Reshaping a minibinder along a strand of a glyoxalase superfamily protein

The surface this binder covers is a beta strand and the loop after it, on a glyoxalase superfamily protein from Robertkochia. It offers backbone hydrogen bonds and hydrophobic side chains, flanked by acidic residues. Nothing here is measured: all structures and binding effects are computational predictions.

Target sequence: MVLNLKEIHPVLPVKDVKLALNFYTKQLGFELCFMDSENAPGYAGVRKEGAEIHLQWHHSSEWVDGIDRPQLRILCADPDILFRAWRHLVGNEEAGLRDTPWGTREFGVYDPDGNGLIFYRNI

Starting binder: MTLAERVLERAATFPNPEGLIFWVRDEEGRRHKVEVEAEDGEYIFKVYDEDGNLVEIVTSPIQ

In silico complex, binder last:
Amino acid sequence: MVLNLKEIHPVLPVKDVKLALNFYTKQLGFELCFMDSENAPGYAGVRKEGAEIHLQWHHSSEWVDGIDRPQLRILCADPDILFRAWRHLVGNEEAGLRDTPWGTREFGVYDPDGNGLIFYRNI
Amino acid sequence: MTLAERVLERAATFPNPEGLIFWVRDEEGRRHKVEVEAEDGEYIFKVYDEDGNLVEIVTSPIQ
Repeated sequence: MVLNLKEIHPVLPVKDVKLALNFYTKQLGFELCFMDSENAPGYAGVRKEGAEIHLQWHHSSEWVDGIDRPQLRILCADPDILFRAWRHLVGNEEAGLRDTPWGTREFGVYDPDGNGLIFYRNI
Repeated sequence: MTLAERVLERAATFPNPEGLIFWVRDEEGRRHKVEVEAEDGEYIFKVYDEDGNLVEIVTSPIQ
């Protein structure tokens, strides 16, 4: 059967696409897969294994106190390995690796623009 | 798949590849940078290896 819906490419708002690319590639090990400009990108994509995320320039005025930014839940085979590699990026105990009451093992990382990446598996 | 076929397959995922920079991997897993221009009704994909050498030029009609 040919699938009609092929992939989802979440679009995350960022204040500076180059800085965001640096975070995703250098800190999280994603690789750059496209950009609309080498010198002044406004839109770019990064990919790690089966996860492709797009990064879109937004004006910094959107970042007001109490702003709610996107959170992505990323189903993965082994969140423990990822947590060991990225624990220095986990900003608080609530985002640390845990077994949840609703039946997942998960942790969260926030990028510099406040976008959340929650890596989880089902128990 | 050949490198040229991989370039065209990835390019087809964009609504307009003109001016984009993107990457594809060859059969050996080596990354190639692709820079895209448009001229005379065709896209021109300039394909560079990891050392920055131009190794292939691929073209396709603009539909």

The 63-residue binder pairs its first strand with target Glu31 to Met35, while its helix reaches target Glu52. Each step makes one or more swaps in the reference, the best design so far. Swapped residues always belong to the binder.

Step 1 is I21L+W23H+K33R. Ile21 and Trp23 hydrogen-bond, backbone to backbone, with target Met35 and Cys33, Trp23 covers target Leu32 to Phe34, and Lys33 forms a salt bridge with target Glu38. Predicted binding to the target is much lower. The variant cannot be placed reliably, so contacts offer no explanation, though histidine may be too polar for this patch.

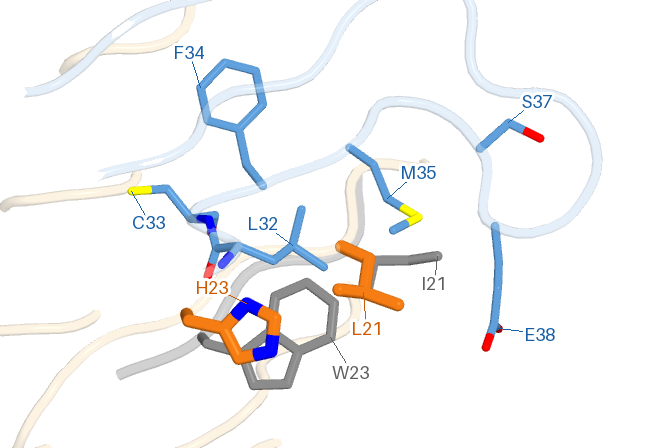
I21L and W23H near target Leu32 to Met35 and Glu38, with old side chains gray, new ones orange and target residues blue. Here and below, any dashes link polar atoms that lie close in one sampled model; the discussion ignores those that don't recur across predictions.

Step 2, R25Y, replaces an arginine salt-bridged to target Glu31. As far as predicted binding goes, it is detrimental. Tyr25 rests against Glu31 and hydrogen-bonds to the target's Leu32 backbone, but binder Arg31 loses its own hold on both. Giving up the salt bridges probably costs more than the ring returns here.

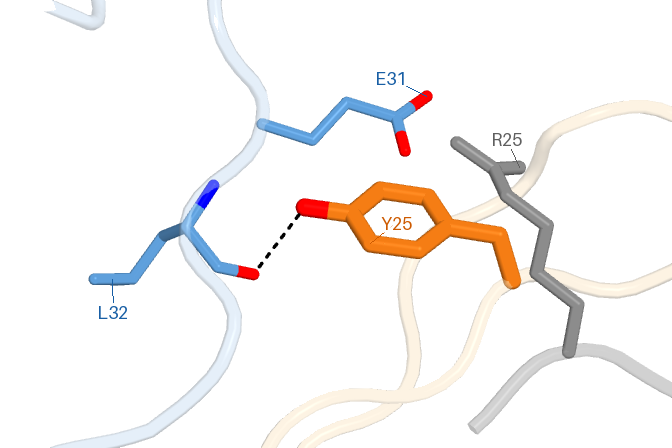
R25Y beside target Glu31 and Leu32.

Step 3 is L20S+R31Y. Leu20 leans on target Asp36, while Arg31 pairs with target Glu31 and bonds to the Leu32 backbone. The pair is predicted to destabilize the complex greatly. No trustworthy arrangement emerges, and neither swap can be singled out.

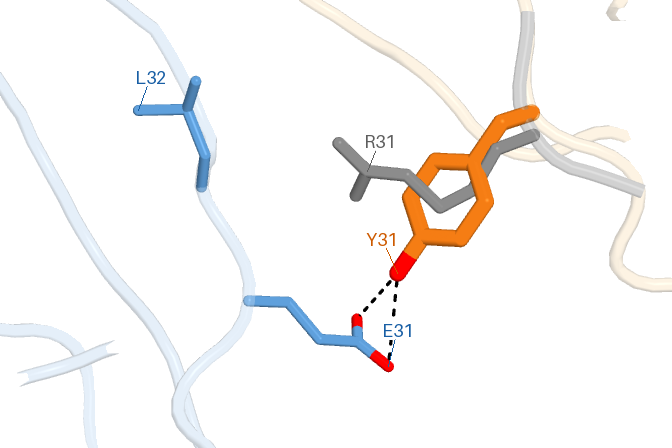
R31Y near target Glu31 and Leu32.

Step 4, L20F+W23F+R25Y, alters the starting contacts with target Asp36, Leu32 to Phe34, and Glu31, respectively. The model indicates a probable improvement, and this becomes the reference. Phe20 adds target Phe34. Phe23 keeps the backbone bond and trades target Phe34 for Met35, while Tyr25 lies against target Glu31 and Leu32, bonding to the latter's backbone. Binder Arg31 again lets go. Since R25Y alone lost, its value seems to depend on its companions, perhaps because the rings fit well together.

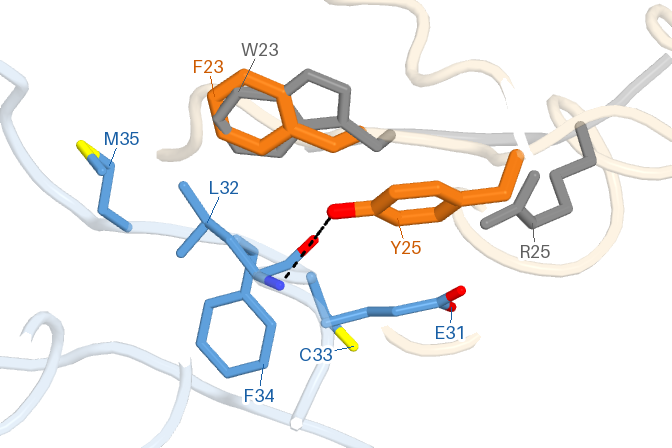
W23F and R25Y along target Glu31 to Met35.

Step 5 tests K33R alone, at the salt bridge to target Glu38. The computed verdict is neutral, and lysine stays. Arginine makes the same bridge, suggesting that either positive side chain serves.

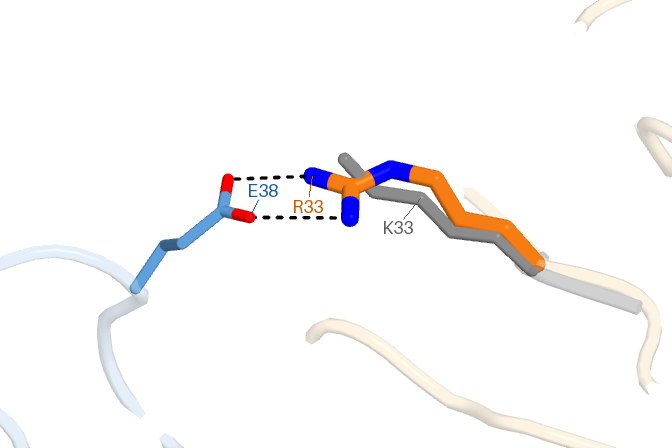
K33R beside target Glu38.

Step 6 is I21V+F23R+Y25D. Ile21 touches target Ser37 and Glu38, Phe23 covers target Leu32, Cys33 and Met35, and Tyr25 meets target Glu31 and Leu32. In predicted binding, the advantage goes to the reference by a wide margin. The strand's backbone bonds survive, but Val21 rests only on Glu38, Arg23 only on Leu32, and Asp25 has no lasting partner. Strand pairing seems insufficient without side-chain cover, and Glu31 may repel the aspartate.

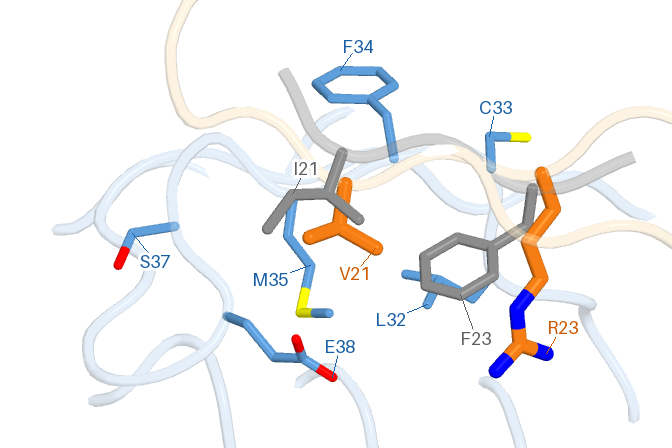
I21V and F23R opposite target Leu32 to Met35, Ser37 and Glu38.

Step 7, N16K+E39V, changes a loop residue and a second-strand residue, neither in steady contact with the target. Predicted binding is higher, and both swaps are carried forward. The new residues also stay clear, so contacts do not explain it. A more positive binder may suit this acidic site, or valine may steady the strand.

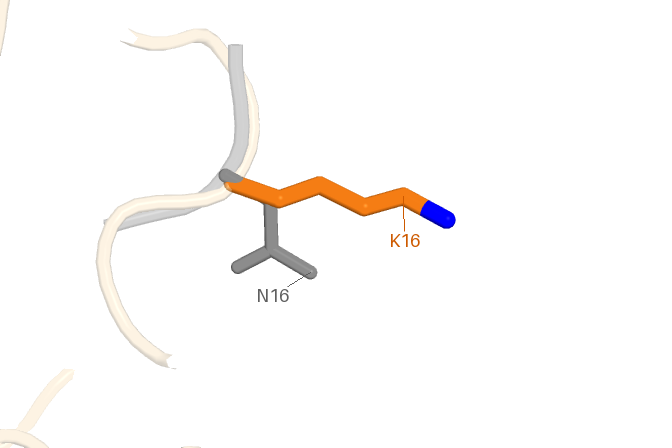
N16K, with no target residue close enough to draw.

Step 8, F22L, replaces a ring lying against target Phe34. For modelled binding it is beneficial, and it joins the reference. Leu22 only grazes target Cys33 and Phe34, while binder Tyr25 regains a contact with target Leu32. The smaller side chain may let the strand settle more closely.

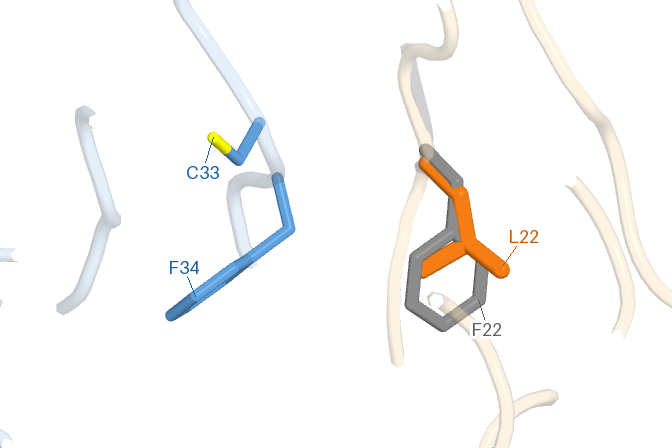
F22L near target Cys33 and Phe34.

Step 9 is F20I+Y25R. Phe20 spans target Phe34 and Asp36, and Tyr25 holds target Glu31 and Leu32. The expected outcome is a strongly destabilized complex. Binder Arg25 and Arg31 both bridge to Glu31 again, but Ile20 misses Asp36 and binder Phe23 loses the contact it by now has with Phe34. The restored charge pairs apparently cannot replace the rings' packing.

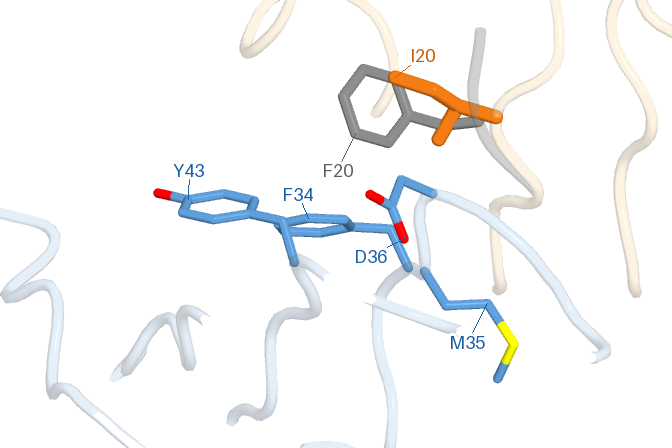
F20I among target Phe34, Met35, Asp36 and Tyr43.

Step 10, Y25K, changes only the tyrosine at target Glu31 and Leu32. The prediction is a probable, severe impairment. Lys25 pairs with Glu31 but leaves Leu32, and binder Phe23 slips off target Phe34. Tyrosine may help seat the neighboring ring.

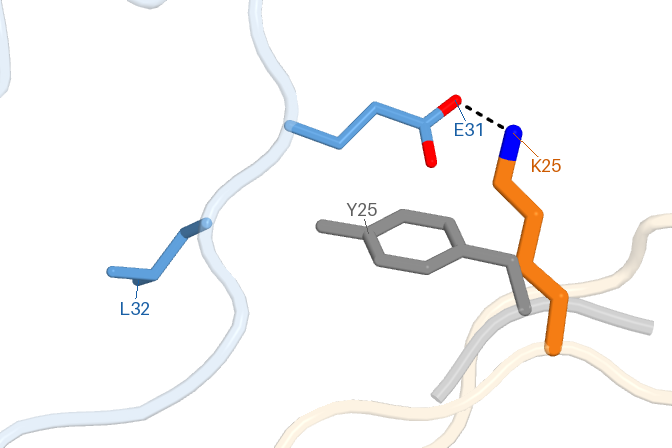
Y25K beside target Glu31 and Leu32.

Step 11 is R10K+Y25F+K33L. From the helix, Arg10 touches target Cys33 and bridges to target Glu52, despite the like-charged target Arg47 nearby. Tyr25 bonds to the target's Leu32 backbone, and Lys33 pairs with target Glu38. The computed verdict is a large loss. With no dependable model of the complex, the cause stays open, although the swaps remove both tyrosine's hydroxyl and the charge facing Glu38.

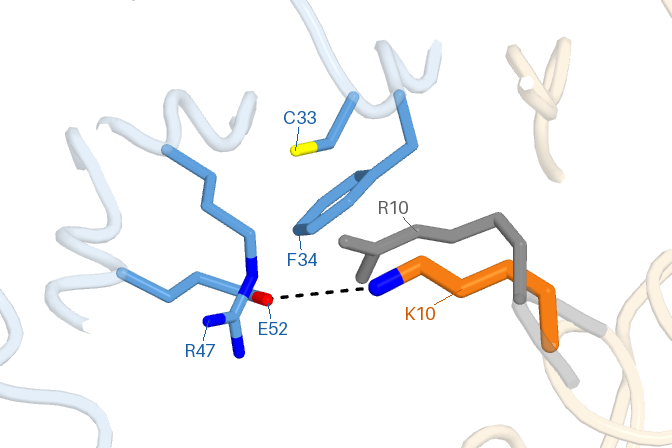
R10K near target Cys33, Phe34, Arg47 and Glu52.

Step 12 is R10M+F20Y+R31Q. Arg10 holds target Cys33 and Glu52, Phe20 covers target Phe34 and Asp36, and Arg31 now just brushes target Leu32. The predicted advantage lies with the reference. Tyr20 adds target Met35 and Gln31 changes little, while Met10 keeps Cys33 but forfeits the Glu52 bridge, a plausible source of the loss.

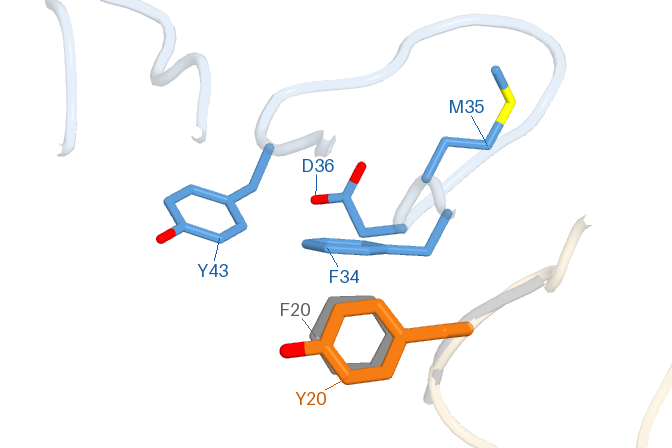
F20Y among target Phe34, Met35, Asp36 and Tyr43.

Step 13, F20I+L22F, changes the ring over target Phe34 and Asp36 and the leucine skimming target Cys33 and Phe34. Predicted binding is much lower. Both new residues meet Phe34, but Asp36 is uncovered and binder Glu35 nears the like-charged target Glu38. Undoing step 8 probably contributes, and isoleucine may reach too little surface.

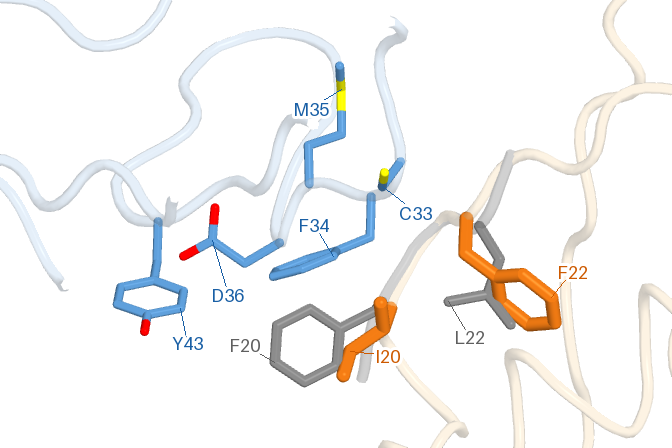
F20I and L22F near target Cys33 to Asp36 and Tyr43.

Step 14, Y25R, puts the original arginine in place of the tyrosine at target Glu31 and Leu32. As far as modelled binding goes, it is highly detrimental. The Glu31 salt bridge returns, but binder Phe23 loses target Phe34 and binder Ile21 loses target Ser37. Set beside step 2, this shows the preference reversing, presumably because the surrounding residues have changed.

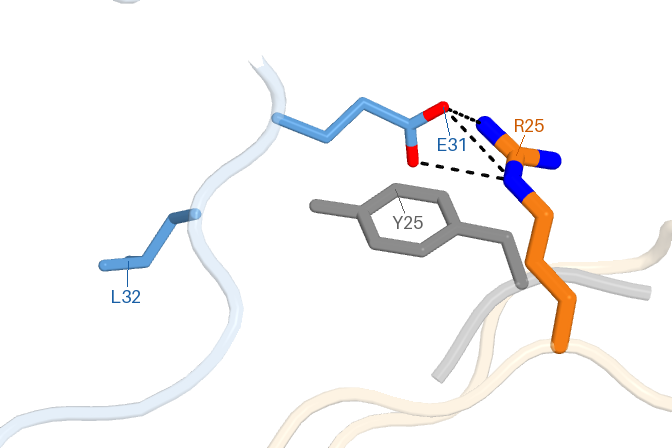
Y25R beside target Glu31 and Leu32.

Step 15, I21V, trims a side chain touching target Met35, Ser37 and Glu38. It is predicted to destabilize the complex. Val21 keeps the backbone bond but rests only against Glu38, and binder Phe23 loses target Phe34. Isoleucine's extra carbon appears to fill useful space.

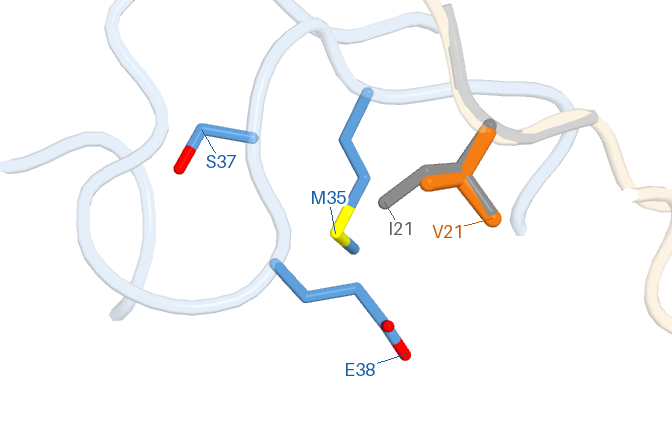
I21V near target Met35, Ser37 and Glu38.

Step 16, R10L, replaces the arginine lying by target Cys33 and Arg47 and paired with target Glu52. The calculation points to a probable, large impairment. Leu10 hardly reaches Cys33 and cannot form the bridge, which seems to matter more than relieving any repulsion from Arg47.

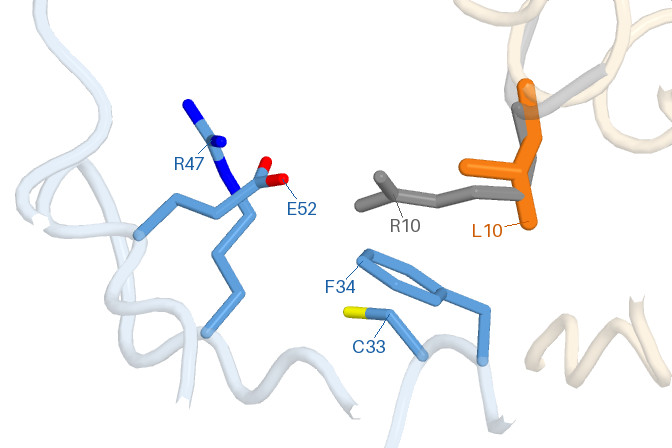
R10L near target Cys33, Phe34, Arg47 and Glu52.

Step 17 is F20W+Y25R+R31L. Phe20 covers target Phe34 and Asp36, Tyr25 holds target Glu31 and Leu32, and Arg31 lightly meets Leu32. The predicted verdict is a large loss. Trp20 adds target Met35, Arg25 pairs with Glu31 and Leu31 has no steady contact, while binder Ile21 and Phe23 shed contacts. Y25R alone could account for this, leaving tryptophan's effect unknown.

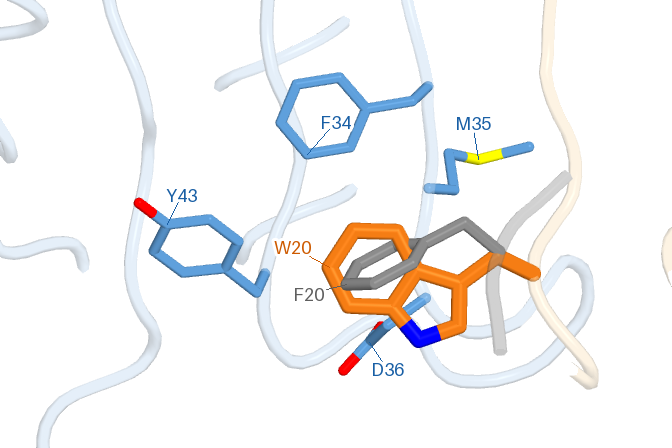
F20W among target Phe34, Met35, Asp36 and Tyr43.

The best design is the reference from step 8, carrying N16K+L20F+F22L+W23F+R25Y+E39V. Its interface is modelled with confidence, and it is predicted to bind far better than the start.

Final binder: MTLAERVLERAATFPKPEGFILFVYDEEGRRHKVEVEAVDGEYIFKVYDEDGNLVEIVTSPIQ

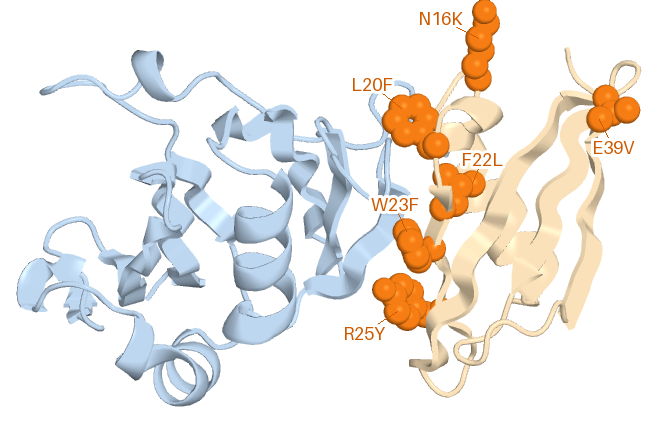
The final complex, with the target pale blue, the binder pale orange and changed side chains as orange spheres.

For this target, the predictions favor a binder strand that pairs with target Cys33 and Met35 and covers the surrounding side chains. Isoleucine suits binder position 21 better than valine, and leucine suits 22 better than phenylalanine. Phenylalanines at 20 and 23, with tyrosine at 25, work as a set spanning target Glu31 to Asp36, and binder Phe14 adds cover over target Phe34. At the edges, the predictions favor arginine at 10 for target Glu52 and accept lysine or arginine at 33 for target Glu38. Lys16 and Val39 help as a pair without steady contact.

The changes to avoid, on these predictions, are shortening position 21, putting a hydrophobic residue at 10, and trading Tyr25 for a charged residue once the rings are in place, even for a salt bridge to target Glu31. Isoleucine at 20 and polar residues at 23 also look unpromising, though they appear only alongside other swaps.